# Mutating a minibinder against a Cytophagales response regulator

The target is a response regulator from Cytophagales, or possibly one domain of it. Its binding site combines hydrophobic helix surfaces with an exposed strand and several charged side chains.

Target sequence: MLDKPFKVFLVDDDPFCRQLMEQAIRGLDFQDVHSFDNGAACLDALIDEPDIIFLDQMMGSVSGTDALKAIKRFNPDIYVVLVSGQQQVQVAVDSLKYGAFDYVVKDEQLLDRITAVLTKIGQVQELLASRQKTKSKFLSLFSL

Starting binder, 64 residues: NKELKELLKEVKEEIEKAKRRIEKALENDDDDDEEFDRYMKRFIILLNQYDTVRRMLRKEEEEQ

Here is the predicted structure of the unmutated complex.
């Protein structure tokens, strides 16, 4: 099989939110999911080369933003989605500047947003797996 | 919000930079496949960030 399964890391110290998000991710046919309850454990596991990390902003010893910087320094190709308990404009701005793919709030739309993000990343990765198709798509976006 | 508007401008500028880098990579017959892949990924990330910032700006306008 030319496609490899996406490896998803999920970092959140709230066991309820962690279980809810994991169920949603697995329901979308992502079966290689690893959960962590703190940022340091996640950083120690980066050698396992995750493709996507859902990263809680509020964690004890390492904040989500600090972990984001470390993740992007380790491998800028990892898609990081920052997840926050409430909408904080400055945190969102900073996370996007540090290279986060998206910033989502833990509200009633959380599962829909996770679904949208994973669907979009999956489509992107499928496109990037064929360089000829990627070049054609890029050229069509900018043709007159 | 001033910070969101500034970020939108910065993301837009980075999109144009990534586009130019991709265009250069496509002009080389001997193209650098790693550079093309890297800037395509960056381009896609920037497009999603642009959408996210625009949505946040619309939400702020609704809250007045």
């Amino acid at each position: 099989m030319l496609d490899k399964p996406f490896k998803v890391f999920l970092v959140d110290d709230d066991p309820f939110c962690r279980q809810l998000m994991e169920q949603a991710i697995r329901g979308l046919d992502f079966q290689d999911v690893h959960s962590f309850d703190n940022g340091a454990a996640c950083l120690d596991a980066l050698i396992d080369e995750p493709d996507i990390i859902f990263l809680d902003q509020m964690m004890g010893s390492v904040s989500g933003t600090d972990a984001l910087k470390a993740i992007k320094r380790f491998n800028p190709d990892i898609y990081v989605v920052l997840v926050s308990g409430q909408q904080q404009v400055q945190v969102a701005v900073d996370s996007l500047k540090y290279g986060a793919f998206d910033y989502v709030v833990k509200d009633e739309q959380l599962l829909d947003r996770i679904t949208a993000v994973l669907t979009k990343i999956g489509q992107v990765q499928e496109l990037l797996a064929s360089r000829q198709k990627t070049k054609s798509k890029f050229l069509s976006l900018f043709s007159l | 919000n001033k910070e969101l508007k500034e970020l939108l401008k910065e993301v837009k500028e980075e999109i144009e930079k990534a586009k130019r880098r991709i265009e250069k990579a496509l002009e080389n017959d001997d193209d650098d496949d790693e550079e093309f892949d890297r800037y395509m990924k960056r381009f896609i990330i920037l497009l999603n960030q642009y959408d996210t910032v625009r949505r946040m700006l619309r939400k702020e306008e609704e809250e007045q």

The binder has two helices. Its ends meet target V89, V93, L96 and K97, while the middle of helix 2 crosses target F101, D102 and K120. Toward the binder's connecting loop, both helices gather around target F138, with R131 and K135 nearby.

All structures and effects on binding here are computed, not measured. Each variant is built on and compared with the current lead, initially the starting binder.

## 1. T52V

It would seem that T52V raises predicted affinity for the target. In helix 2, binder T52 hydrogen-bonds to target D102, whereas valine rests against both D102 and L96. Replacing a hydroxyl with a methyl keeps the shape and probably suits this partly hydrophobic spot. This variant becomes the current lead.

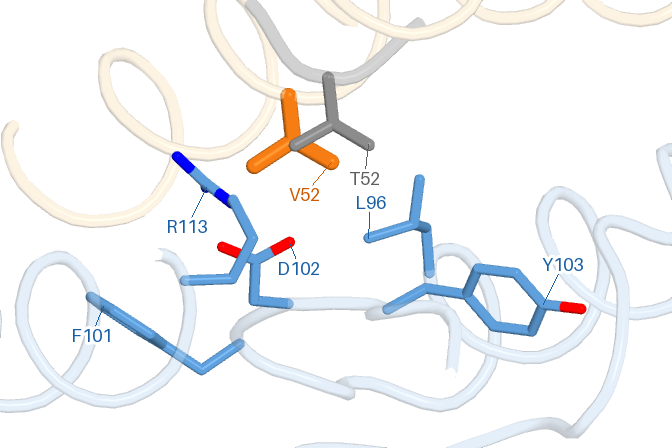
T52V beside target L96, F101, D102 and Y103, with the old side chain gray, the new one orange and target residues blue. Here and below, any dashes link polar atoms that lie close in one sampled model; only those that persist from model to model count as bonds in the text.

## 2. I44L

With I44L, predicted affinity roughly matches the current lead's. Either side chain reaches from helix 2 to target V124, L127 and L128, so this hydrophobic patch appears to accept both shapes. The lead keeps I44.

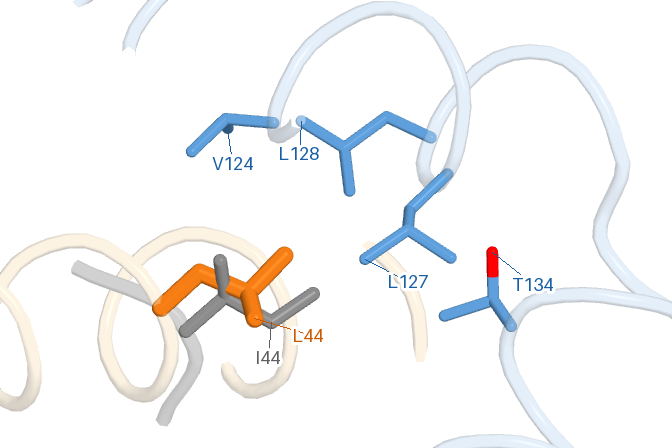
I44L with target V124, L127, L128 and T134.

## 3. N48E, V52N, R55Q

The complex bearing N48E, V52N and R55Q is predicted to be looser than the current lead's. Binder N48 hydrogen-bonds to the target F101 backbone, while glutamate only grazes target K120 and V124. Binder N52 trades nonpolar packing for hydrogen bonds to target D102 and K120.

Binder R55 forms a salt bridge with target D102 and a hydrogen bond to the Y103 backbone, and glutamine keeps neither. Losing these links along the strand may explain the result, though no single mutation can be blamed. All are dropped.

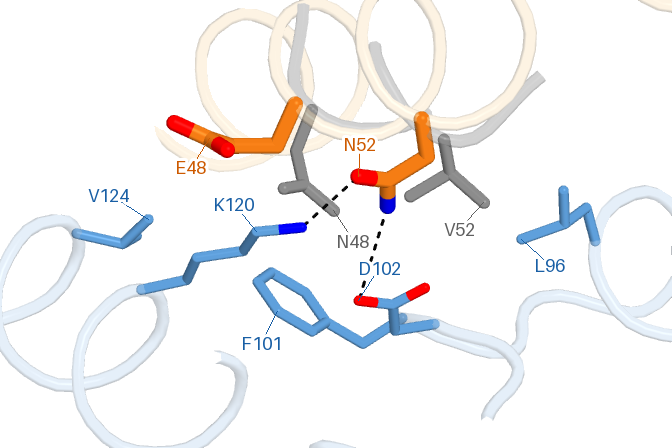
V52N and N48E near target L96, F101, D102 and K120.

## 4. K19A, R55Y

Against the current lead, K19A with R55Y is expected to lose on binding. Alanine in helix 1 still touches target F138 and F142, as lysine does. Tyrosine at binder position 55 finds no lasting partner and lacks the charge to pair with target D102, which makes it the likelier cause. Neither is kept.

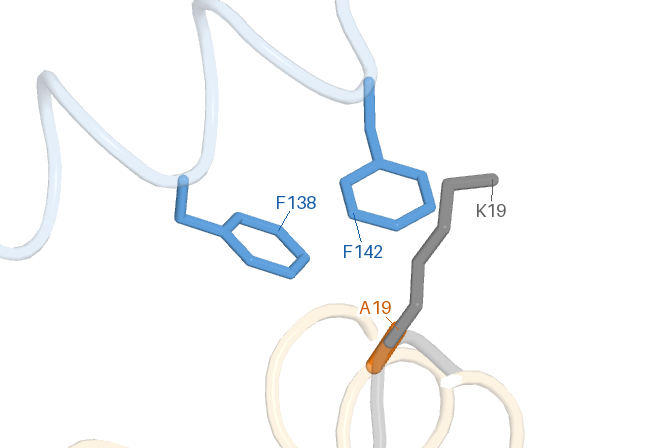
K19A beside target F138 and F142.

## 5. K19A

The variant with K19A alone is predicted to associate about as readily as the current lead. Contact with target F138 and F142 persists, so the long lysine seems dispensable. This also points to R55Y as the source of the preceding loss. The lead is unchanged.

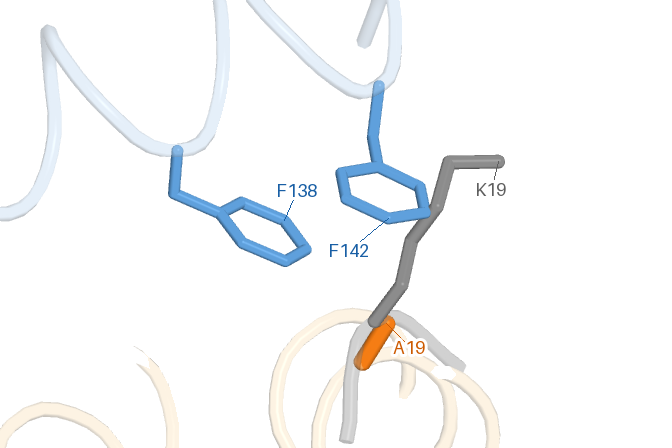
K19A facing target F138 and F142.

## 6. K19R

K19R appears to leave predicted affinity about where it is. Arginine keeps the positive charge and lies against the same target rings, F138 and F142. With alanine also tolerated, this binder position shows little preference among the residues tried. K19 stays.

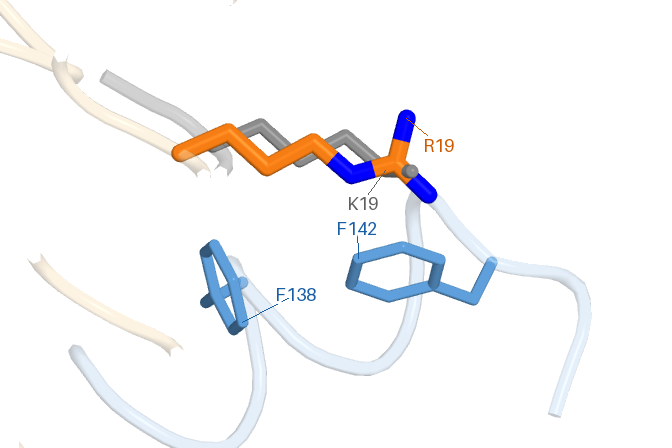
K19R beside target F138 and F142.

## 7. K19R, M40N, D51L

With K19R, M40N and D51L, computed affinity falls below the current lead's. Binder M40 in helix 2 lies against target T134 and F138, but asparagine meets R131 instead. Binder D51 only brushes target K120, and leucine makes no steady contact.

The binder shifts, and its residues 19, 22, 23 and 26 all lose target F138. Since K19R alone is tolerated, a plausible cause is the polar replacement for methionine in this hydrophobic cluster, although D51L may contribute. The variant is set aside.

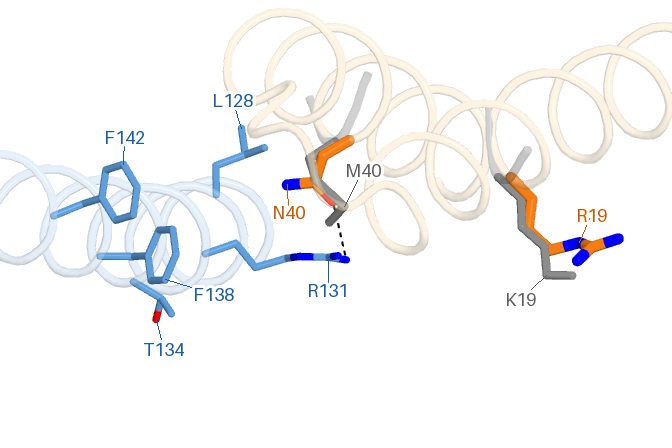
M40N and K19R with target R131, T134, F138 and F142.

## 8. M40V, N48Q, R55H

The complex carrying M40V, N48Q and R55H is modelled as far looser than the current lead's. Binder V40 touches target L128 in place of T134 and F138, and binder K19 and F43 also lose F138. Binder Q48 exchanges the hydrogen bond to the target F101 backbone for bonds to D102 and K120, while binder H55 retains none of arginine's contacts.

Disturbing the aromatic cluster and the strand contacts together could account for the large drop. None of these mutations carries forward.

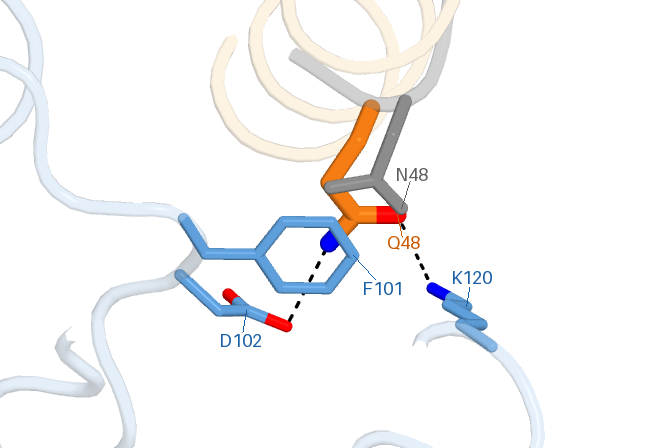
N48Q with target F101, D102 and K120.

## 9. L4M, L7A, E23I

Against the current lead, the helix 1 combination L4M, L7A and E23I loses on predicted binding. Binder L7 spans target V93, L96 and K97, but alanine reaches only V93. Binder M4 keeps target V89 and loses V93, while binder I23 keeps target F138 and loses L144. Thinner hydrophobic coverage is a reasonable explanation, though binder R55 also gives up its bond to target Y103. The lead stands.

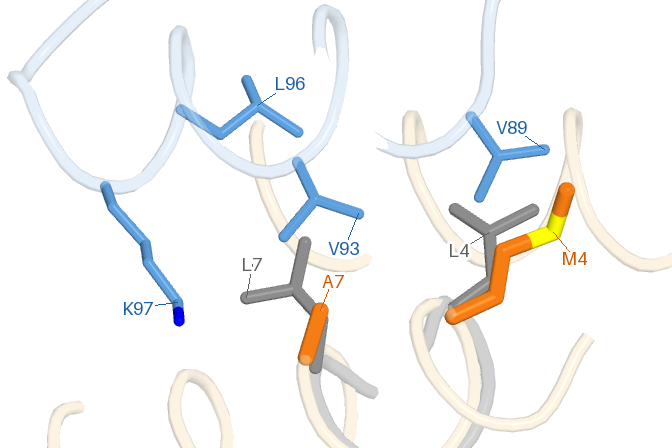
L7A and L4M near target V89, V93, L96 and K97.

## 10. L4M, I22V, K41Y

The variant with L4M, I22V and K41Y is expected to associate less readily than the current lead. In helix 2, tyrosine preserves lysine's contact with target L128 but cannot form its salt bridge to D77. Binder M4 again misses target V93, while the smaller V22 still meets target F138. The missing charge pair may matter, as may L4M, which is shared with the preceding variant. All are discarded.

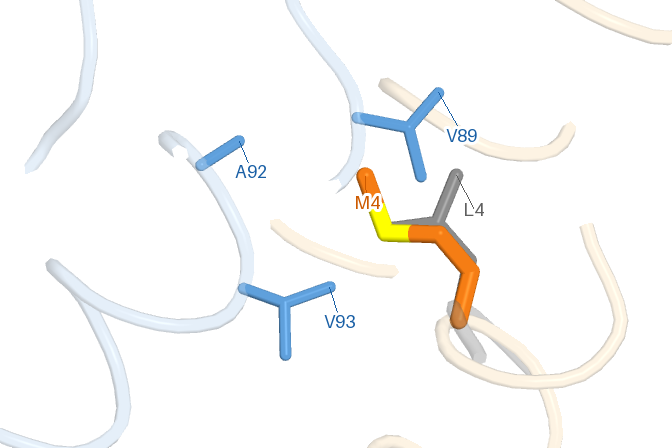
L4M with target V89, A92 and V93.

## 11. L7F, K59Q

L7F with K59Q seems to leave computed affinity essentially unchanged. Phenylalanine covers the same target residues as leucine: V93, L96 and K97. Near the end of helix 2, glutamine replaces a salt bridge to target D107 with a hydrogen bond to Q87. The mutations could each be neutral or could offset one another, and the pair is not adopted.

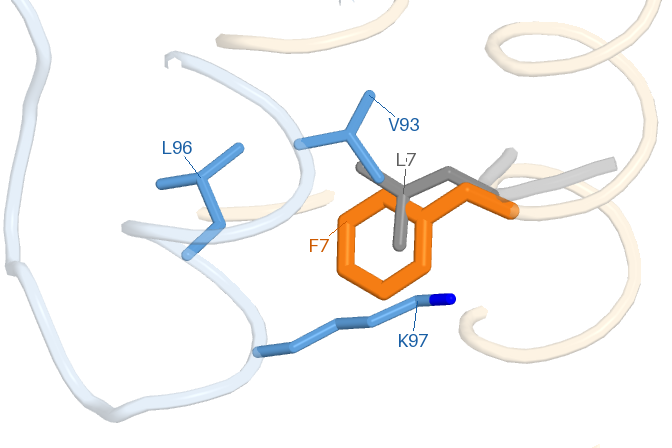
L7F against target V93, L96 and K97.

## 12. K59E

With K59E, predicted affinity is about level with the current lead's. Reversing the charge moves the salt bridge from target D107 to target R113. Having partners of both signs within reach probably makes this position tolerant. The lead keeps K59.

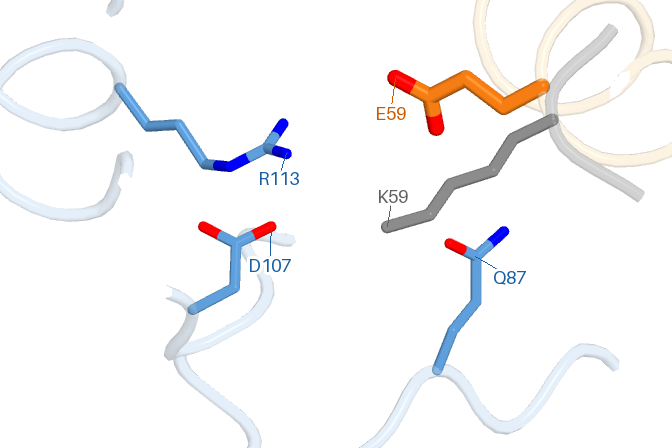
K59E near target Q87, D107 and R113.

## 13. E3D, E10A

The complex bearing E3D and E10A is predicted to be looser than the current lead's. Either acid at binder position 3 only skims the target around Q90 and V93. Further along helix 1, alanine removes the salt bridge from binder E10 to target K97. That is the more evident explanation, although it is not tested alone. Both are dropped.

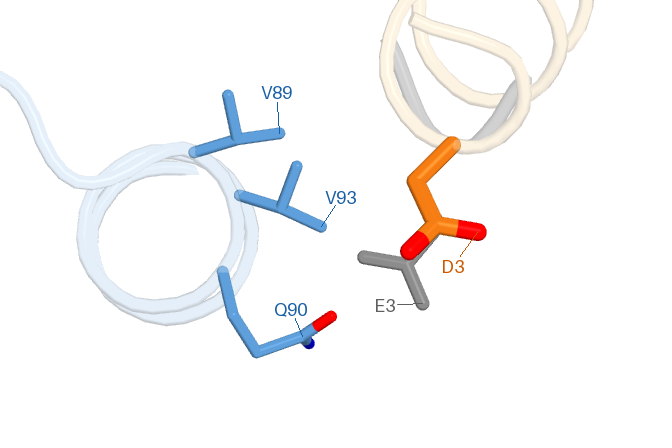
E3D near target V89, Q90 and V93.

## 14. E3I, L7F, N48H

Against the current lead, the combination of E3I, L7F and N48H is predicted to win on binding. Isoleucine settles against target V89 and Q90, where glutamate hardly engages, and binder F7 retains leucine's partners. Binder H48 still lies against target F101 and K120, but hydrogen-bonds to D102 instead of the F101 backbone.

Added hydrophobic contact and a ring beside target F101 may both help. A bond to target D102 is no guarantee, since binder Q48 makes one in variant 8. Credit cannot be divided, and all three mutations enter the current lead.

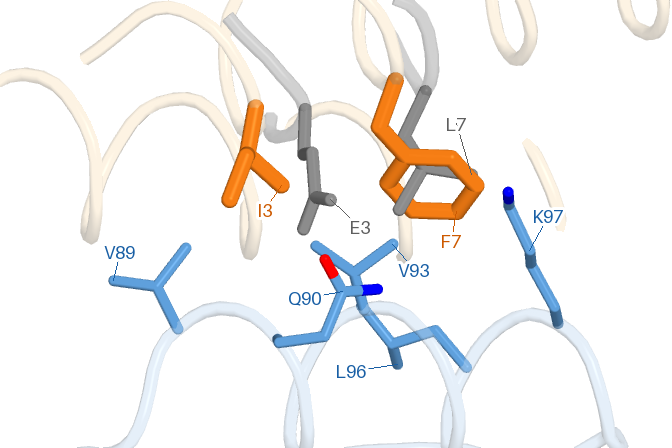
L7F and E3I with target V89, Q90, V93, L96 and K97.

## 15. I44L, M56L

The variant with I44L and M56L is predicted to associate more readily than the current lead. Binder L44 keeps target V124, L127 and L128. Late in helix 2, binder L56 retains methionine's contacts with target Q87 and Y103, loses A92 and adds a hydrogen bond from its own backbone to Q87.

The less flexible leucine may seat this end of the helix better. The tie in variant 2 suggests that M56L matters more than I44L, though that comparison uses a different lead. Both carry forward.

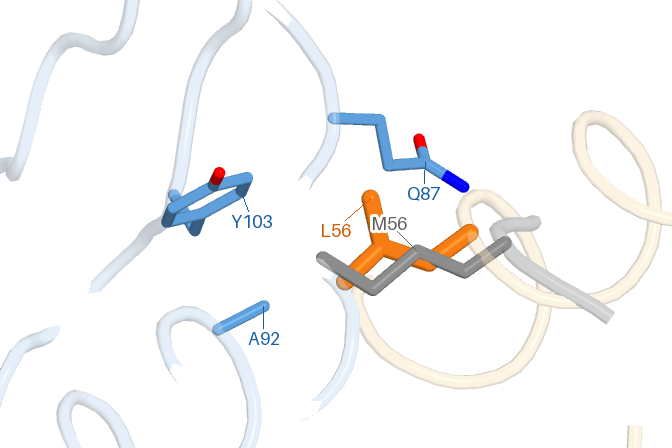
M56L with target Q87, A92 and Y103.

## 16. K41R

It would seem that K41R leaves predicted affinity much where it is. Arginine preserves lysine's salt bridge to target D77 and contact with L128, adding hydrogen bonds to Q125 and the D77 backbone. The contacts do not explain why these additions bring no gain. The lead keeps K41.

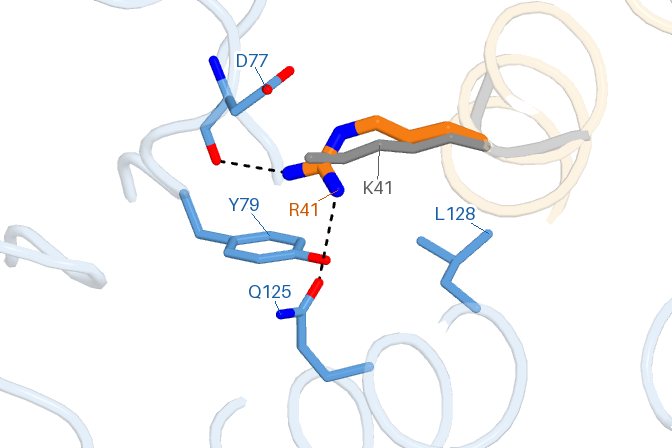
K41R with target D77, Y79, Q125 and L128.

## The final design

The best design overall is variant 15, carrying E3I, L7F, I44L, N48H, T52V and M56L. It is predicted to bind far better than the starting binder, and its interface is modelled with confidence.

Final sequence: NKILKEFLKEVKEEIEKAKRRIEKALENDDDDDEEFDRYMKRFLILLHQYDVVRRLLRKEEEEQ

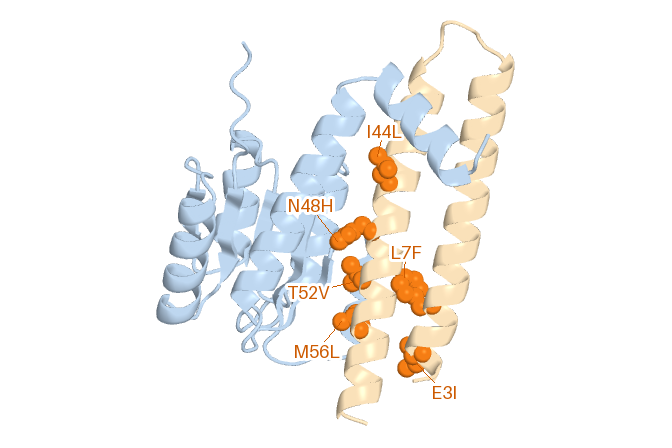
The final complex, with the target pale blue, the binder pale orange and side chains that differ from the start as orange spheres.

## What this target wants from a binder

The predictions favor hydrophobic coverage at both ends of the site. Binder I3, L4 and F7 cover the target helix from V89 to K97, while binder I22, L26, M40 and F43 surround target F138. Between them, leucine or isoleucine at binder position 44 suits target V124, L127 and L128. Around the target's D102 and Y103, the favored binder combination is H48, a small nonpolar V52, a positively charged R55 and L56.

The favored designs also keep salt bridges from binder E10 to target K97, from lysine or arginine at binder position 41 to target D77, and from binder D33 and D37 to target R131. Binder positions 19 and 59 are more permissive.

The predictions argue against replacing binder R55, putting shorter side chains at 7 or 40, using methionine at 4, or removing the charge at 10 or 41. These cautions come from combined mutations, and the case for keeping R55 is the strongest.